Researcher: Which surface of this STAS domain-containing protein does the nanobody cover? These are the sequences.

Target: MSQQSEILHLHGPLTIKTITNVRDIVQVYLQEAASRNHALIIDIDSGEEIDLTLPQLLLSARQTAARAGVAVTLSKPADGNFLIVLQRAGLLGGDRQEDSFWLEGKAA

Starting nanobody: EVKLVESGGGLVQPGGSLRLSCAASGSTISDYNMGWYRQTPGKQRDLVADIYRLGPTIYGDSVKGRFTISRDNTKNTVYLQMNSLKPEDTAVYYCYGYRSPSDHYWGQGTQVTVSS

Predicted complex (target, then binder):
Amino acid sequence: MSQQSEILHLHGPLTIKTITNVRDIVQVYLQEAASRNHALIIDIDSGEEIDLTLPQLLLSARQTAARAGVAVTLSKPADGNFLIVLQRAGLLGGDRQEDSFWLEGKAA
Amino acid sequence: EVKLVESGGGLVQPGGSLRLSCAASGSTISDYNMGWYRQTPGKQRDLVADIYRLGPTIYGDSVKGRFTISRDNTKNTVYLQMNSLKPEDTAVYYCYGYRSPSDHYWGQGTQVTVSS
């Protein structure tokens, strides 16, 4: 059987100005995924304005998801502005093989 | 394949109101995140409002408190109520629907002009 997933597309500015709304949306989708025993796939529009609040939110969301038994993946490897932010934050260091979350994707 | 057709644009005086409609055909919008973007010549499209499948809404800073997005899945239609319109709201407004990276659509756009 194919894997069942909730798909959340995040677009528009993903910055300090909007991140509280983005967090609330992610929380709603995590709750739905948990209730249905679905995975959550997050699709990020890497052409939008992105700052460090997005990686921080996603790290927090992964912790919440793990406690709820929800697998969280990105729809594609980080690219564009998202990749740039991850590089500047030091989240793509060569010795961090255990955190493949940013550079692996799962096509929806 | 989903087709999105906007309507309700036009010329309005500052302080006026318009209601845009986005009628969908080809598939139901109940599984889609829907939204409105706007574009002025020579600029990138700006987010106006999103309404997510599960209910949450987001508004661009410049329209918050003045615009309201809603959806009626039984009519397969998304609406944008625009109140207290300003000249700065002049743009082409596009309806947008997204379900997955391979399943998303844009409308053709409707012109909104706010001028005295």

Modeller: It covers a strand running from Glu6 toward the loop at His11, Asp43 on another strand, and a helix face bearing Ile25, Val28, Tyr29 and Glu32. Numbering is sequential along each chain, without an antibody scheme. All structures and outcomes here are computed, and none is confirmed by experiment.

Researcher: The first design is Tyr52→Lys in CDR2. The tyrosine lies against target Leu8, Ile25 and Tyr29 and hydrogen-bonds to the His9 backbone.

Modeller: The modelled interface deteriorates, and the nanobody cannot be placed reliably. A flexible, charged lysine probably cannot replace a hydroxyl-bearing ring in this largely nonpolar site.

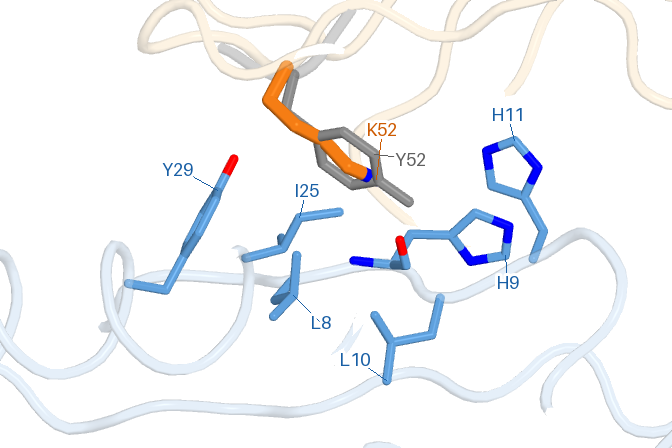
Tyr52→Lys laid onto the earlier pose near target Leu8, His9, Ile25 and Tyr29, with the old side chain gray, the new one orange and target residues blue. Only one of the repeated predictions is pictured each time, with dashes for its possible hydrogen bonds; some don't hold up in repeat predictions, and the text doesn't count them.

Researcher: What about Thr57→Ile, in CDR2? The threonine has no consistent contact with the target.

Modeller: The modelled interface improves greatly, making this the running best. Isoleucine has no consistent contact either, so contacts don't explain the gain. It might steady the loop between binder Pro56 and Ile58.

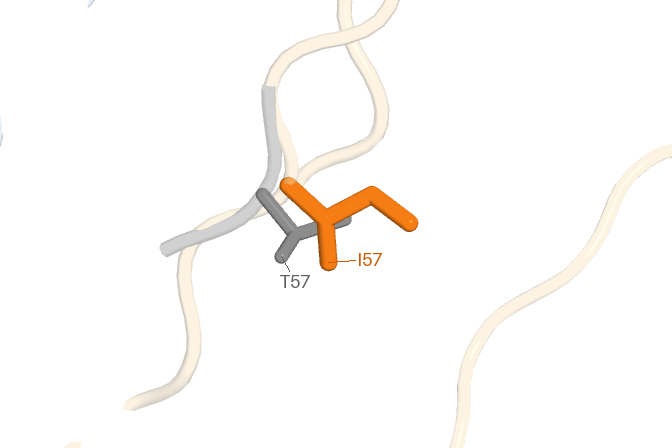
Thr57→Ile, with no target residue close enough to draw.

Researcher: On that background, what does Tyr98→His do? This CDR3 tyrosine rests on target His9 and Asp43, hydrogen-bonding to the latter.

Modeller: It makes the modelled interface deteriorate. Histidine bonds to target His9 and touches His11, but lets go of Asp43, perhaps because it is too short. Binder Asp50 also loses its bond to His11.

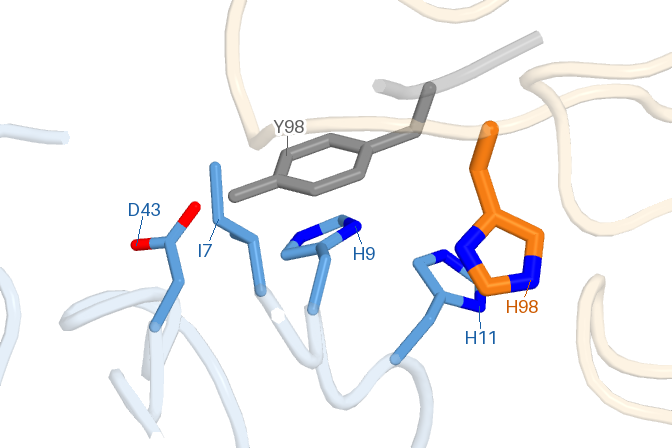
Tyr98→His near target Ile7, His9, His11 and Asp43.

Researcher: And Tyr96→Asn, where the CDR3 ring leans on target His11?

Modeller: The modelled interface deteriorates sharply. Asparagine makes no lasting contact, and binder Tyr37 loses its hold on His11 too. The tyrosines seem to cradle that histidine together.

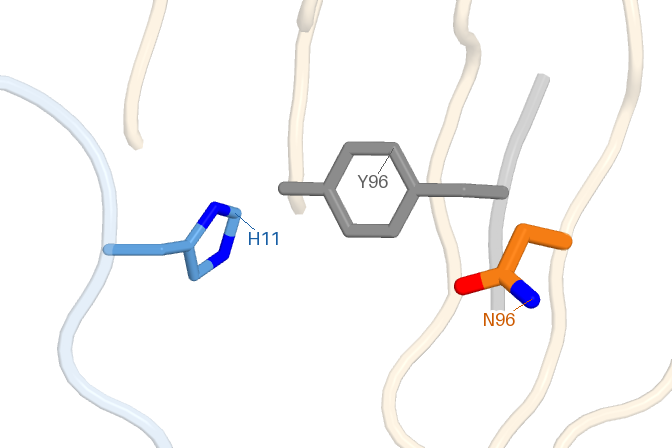
Tyr96→Asn beside target His11.

Researcher: Leu54 in CDR2 sits against Val28, Tyr29 and Glu32 of the target helix. How does Leu54→Gln fare?

Modeller: There is a large deterioration in the modelled interface, with no dependable pose. A polar amide is probably a poor cover for the valine and the aromatic ring.

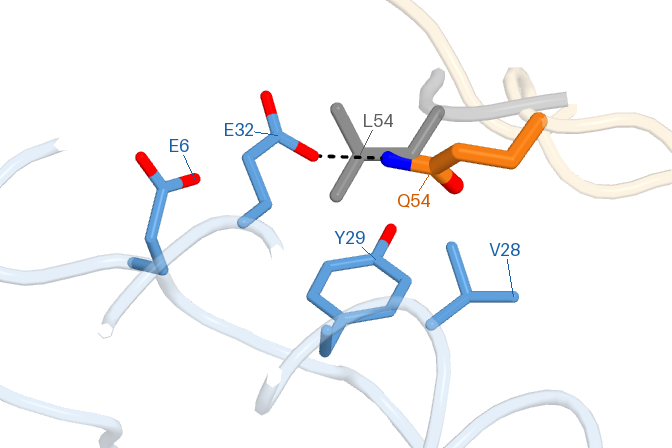
Leu54→Gln near target Val28, Tyr29 and Glu32.

Researcher: Nearby, Ile58 touches target Asn21 and Ile25. What happens with Ile58→Arg?

Modeller: The modelled interface deteriorates markedly. Arginine keeps those contacts and bonds to the backbone of target His11 and Pro13. However, binder Tyr37 and Asp50 lose their bonds to His11, and Tyr98 its bond to Asp43. The polar newcomer seems to disturb more than it adds.

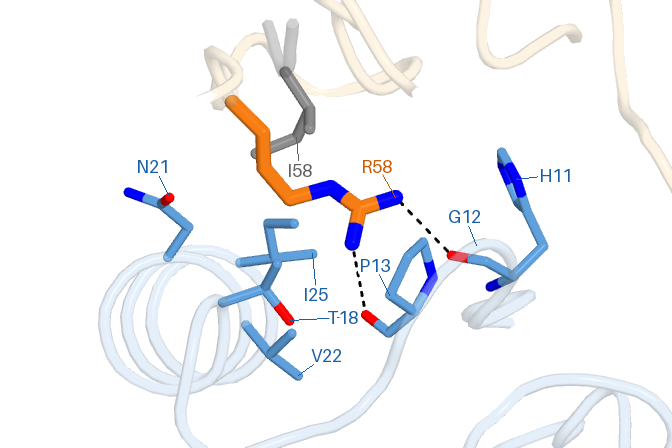
Ile58→Arg near target His11, Pro13, Asn21 and Ile25.

Researcher: Consider Ser100→Trp in CDR3. The serine only grazes target Ile7 and Ala108.

Modeller: The modelled interface deteriorates badly. Tryptophan spreads over target Ile7, Asp43, Ser75, Ala107 and Ala108, while binder Tyr98 loses its packing against Asp43 and Asn33 its bond to Tyr29. The added bulk may displace more useful contacts.

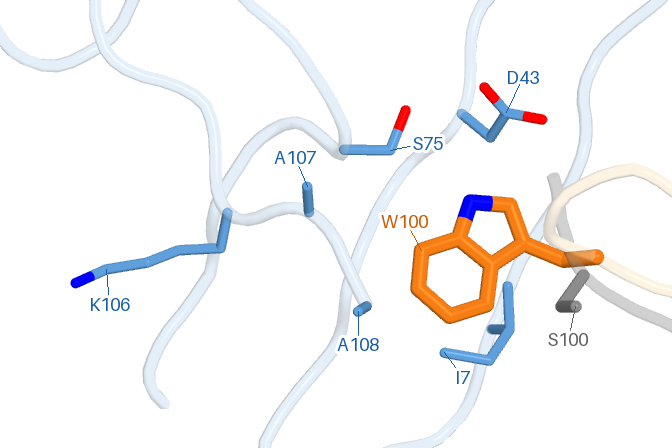
Ser100→Trp near target Ile7, Asp43, Ser75 and Ala108.

Researcher: Its neighbour Arg99 just brushes target Ile7. What of Arg99→Gly?

Modeller: The modelled interface is essentially unchanged, and the running best keeps arginine. Glycine brushes Ile7 as well, suggesting that the long side chain contributes little.

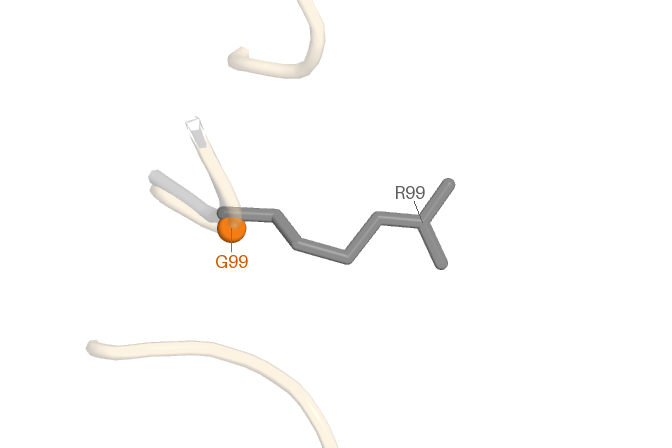
Arg99→Gly, with no target residue close enough to draw.

Researcher: Arg53 in CDR2 forms a salt bridge with target Glu6. What does Arg53→Val do?

Modeller: The modelled interface improves, and valine joins Ile57 in the running best. It only skims target Tyr29, but the pose shifts. Binder Asn33 leaves Tyr29 to bond with His11 and the His9 backbone, while binder Tyr37 releases His11. The salt bridge appears dispensable, and the gain may come from the new seating.

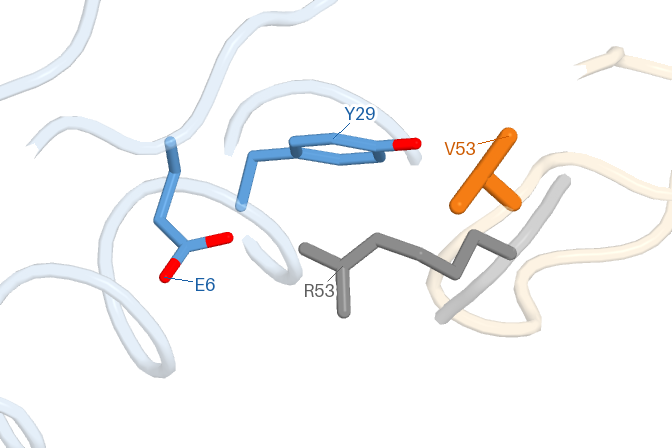
Arg53→Val near target Glu6 and Tyr29.

Researcher: In this pose Ser100 lightly touches target Asp43. How about Ser100→Thr?

Modeller: The modelled interface deteriorates steeply. Threonine meets target His9 and Asp43 only faintly, and binder Asp50 loses its bond to His11. Together with tryptophan, this suggests little tolerance for anything larger than serine, though the contacts hardly explain so big an effect.

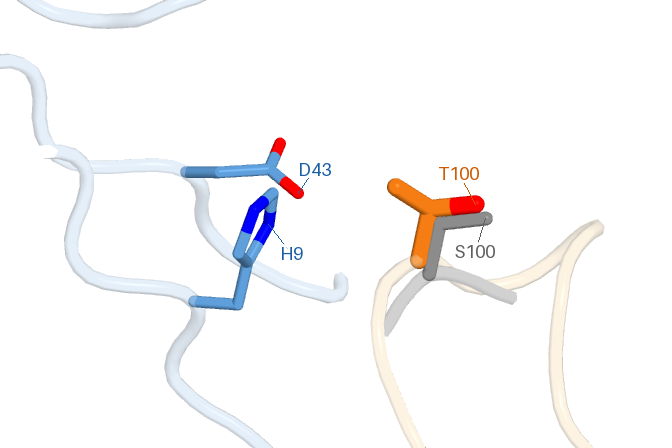
Ser100→Thr near target His9 and Asp43.

Researcher: Tyr98 now lies against target His9, His11 and Asp45, with a hydrogen bond to Asp45. What follows from Tyr98→Asn?

Modeller: A severe deterioration of the modelled interface follows, and the pose becomes uncertain. Asparagine can form hydrogen bonds, but probably lacks the reach and broad face to span these residues.

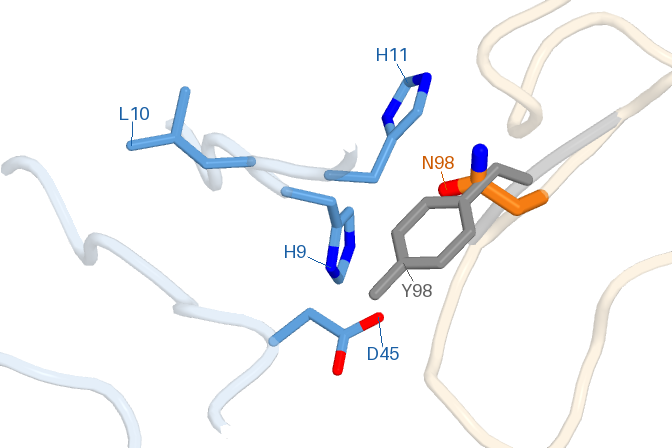
Tyr98→Asn laid onto the earlier pose near target His9, His11 and Asp45.

Researcher: And Tyr98→Leu, replacing the same ring and its bond to target Asp45?

Modeller: Again the modelled interface deteriorates greatly, without a trustworthy pose. Nonpolar bulk alone seems insufficient, as leucine offers neither a flat ring nor a donor for the carboxylate.

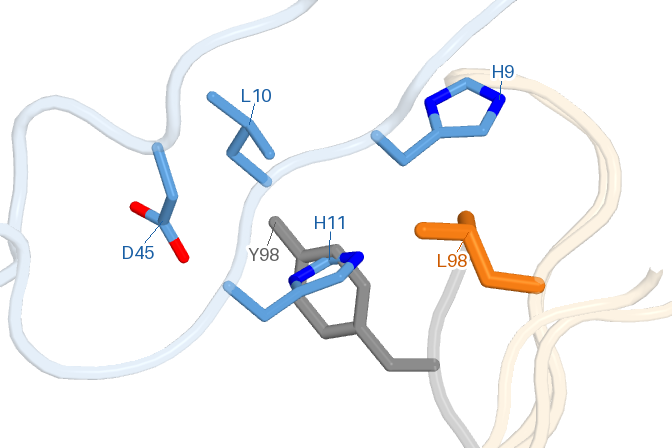
Tyr98→Leu near target His9, His11 and Asp45.

Researcher: Asn33 in CDR1 touches target His11 and bonds to it and to the His9 backbone. What about Asn33→Asp?

Modeller: With this mutation the modelled interface improves, so it enters the running best alongside Ile57 and Val53. Aspartate only grazes target His9 and Tyr29, and the pose shifts again. Binder Tyr37 regains His11 and Leu47 meets target Gly12, although binder Asp50 loses its bond to His11. Those framework contacts may account for the gain.

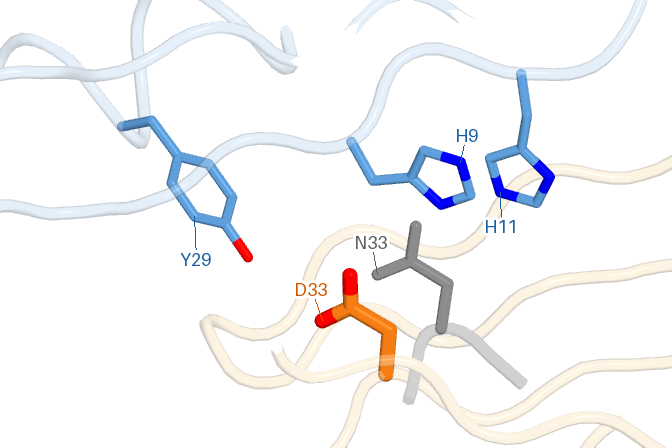
Asn33→Asp near target His9, His11 and Tyr29.

Researcher: Leu54 still covers target Val28, Tyr29 and Glu32. What is the effect of Leu54→Glu?

Modeller: The modelled interface deteriorates heavily. Glutamate forms a salt bridge with target Arg36, but loses Val28 and sits near the like charges of Glu6 and Glu32. Since neutral glutamine also fares poorly, lost hydrophobic contact is the likely shared cause, with repulsion perhaps adding to it.

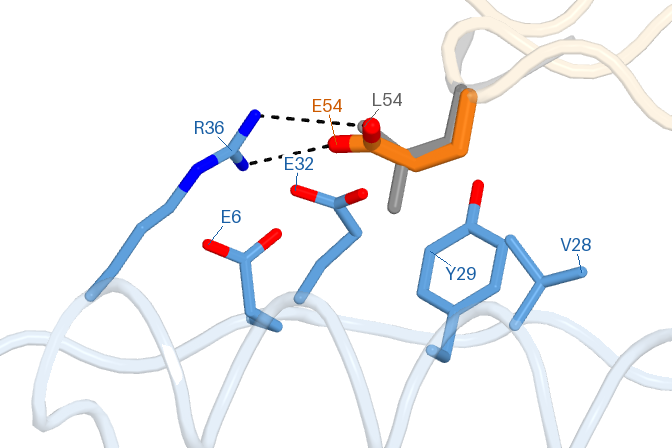
Leu54→Glu near target Glu6, Val28, Tyr29, Glu32 and Arg36.

Researcher: Tyr98 currently contacts target Ile7, His9 and Asp43, and bonds to Asp43. How does Tyr98→Arg compare?

Modeller: Here the modelled interface deteriorates strongly. Arginine turns to target His11 and makes a salt bridge with Asp45, leaving the tyrosine's partners. Binder Tyr52 also loses its bond to the His9 backbone. Charge pairing apparently cannot replace a ring and hydroxyl lying across the strands.

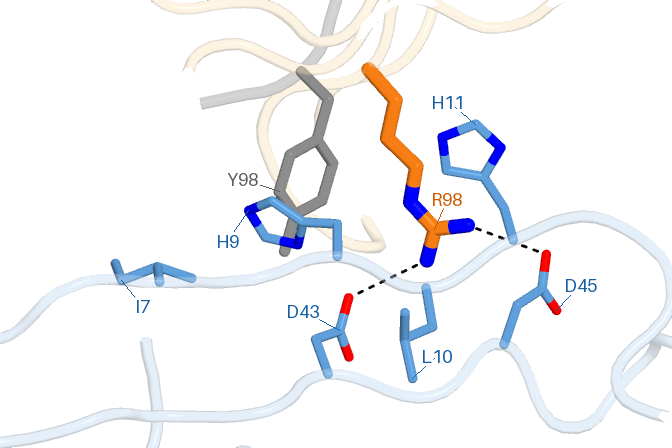
Tyr98→Arg near target Ile7, His9, His11, Asp43 and Asp45.

Researcher: Ile58 now makes only glancing contact with target His11 and Ile25. What about Ile58→Asn?

Modeller: The modelled interface deteriorates. Asparagine bonds to target Asn21, and binder Asp33 and Tyr52 gain bonds to His11, but binder Tyr37 loses its grip there. As with arginine, a polar residue seems to rearrange the contacts around His11 unfavorably.

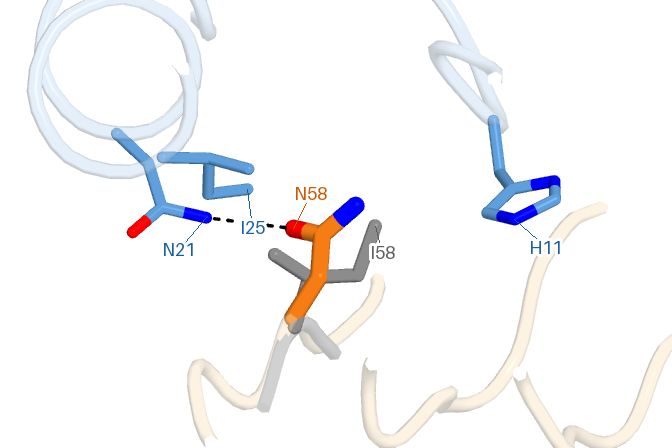
Ile58→Asn near target His11, Asn21 and Ile25.

Researcher: Pro101 in CDR3 rests against target Asp43. What does Pro101→Arg give?

Modeller: It gives a large deterioration in the modelled interface. Arginine forms a salt bridge with Asp43 and bonds to target Ser75, but comes close to the positive Lys76. Binder Tyr98 loses its packing against Ile7 and Asp43. Repulsion and the loss of proline's rigidity could both contribute.

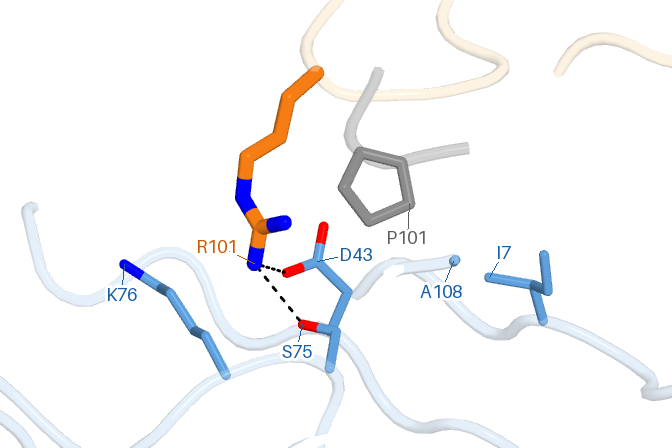
Pro101→Arg near target Asp43, Ser75 and Lys76.

Researcher: What about Tyr52→Phe? The tyrosine still lies against target Leu8, Ile25 and Tyr29 and bonds to the His9 backbone.

Modeller: The modelled interface deteriorates substantially. Phenylalanine keeps the ring contacts but cannot make the backbone bond. Since only the hydroxyl is removed, that bond is probably an important anchor.

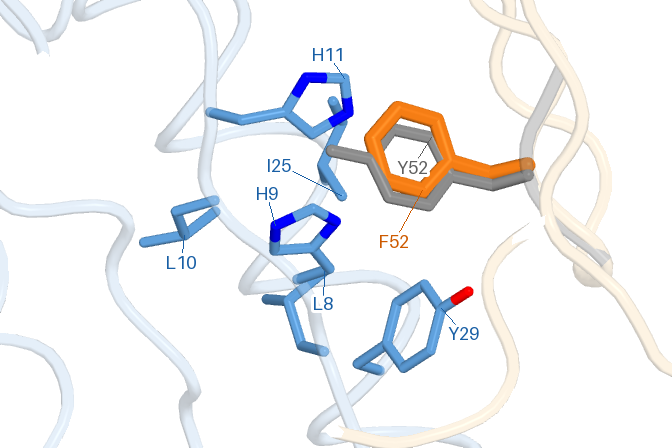
Tyr52→Phe near target Leu8, His9, Ile25 and Tyr29.

Researcher: Which design is best overall?

Modeller: It is Asn33→Asp/Arg53→Val/Thr57→Ile, whose modelled interface is confidently placed and greatly improved over the start. Its sequence is: EVKLVESGGGLVQPGGSLRLSCAASGSTISDYDMGWYRQTPGKQRDLVADIYVLGPIIYGDSVKGRFTISRDNTKNTVYLQMNSLKPEDTAVYYCYGYRSPSDHYWGQGTQVTVSS

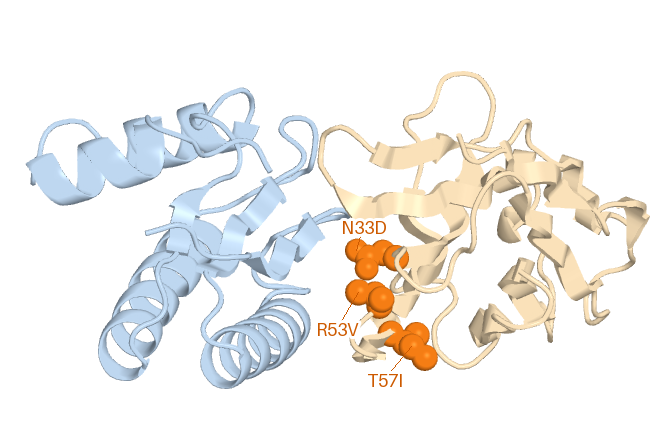
The final complex, with the target pale blue, the binder pale orange and side chains that differ from the start as orange spheres.

Researcher: So what does this target want from a binder?

Modeller: The predictions favor tyrosines along the strands and loop. Binder Tyr52 supplies a ring between strand and helix and a hydroxyl for the target's His9 backbone. Tyr98 spans target Ile7, His9 and Asp43, while Tyr37 and Tyr96 hold His11. Against the helix, they favor nonpolar side chains, as in binder Leu54, Pro56 and Ile58. In CDR3, they favor a small residue at 100 and proline at 101.

They also favor binder Asp33, Val53 and Ile57, which touch the target little and probably act through pose or loop shape. They disfavor polar replacements at 54 and 58, extra bulk at 100, and trading established packing for new salt bridges.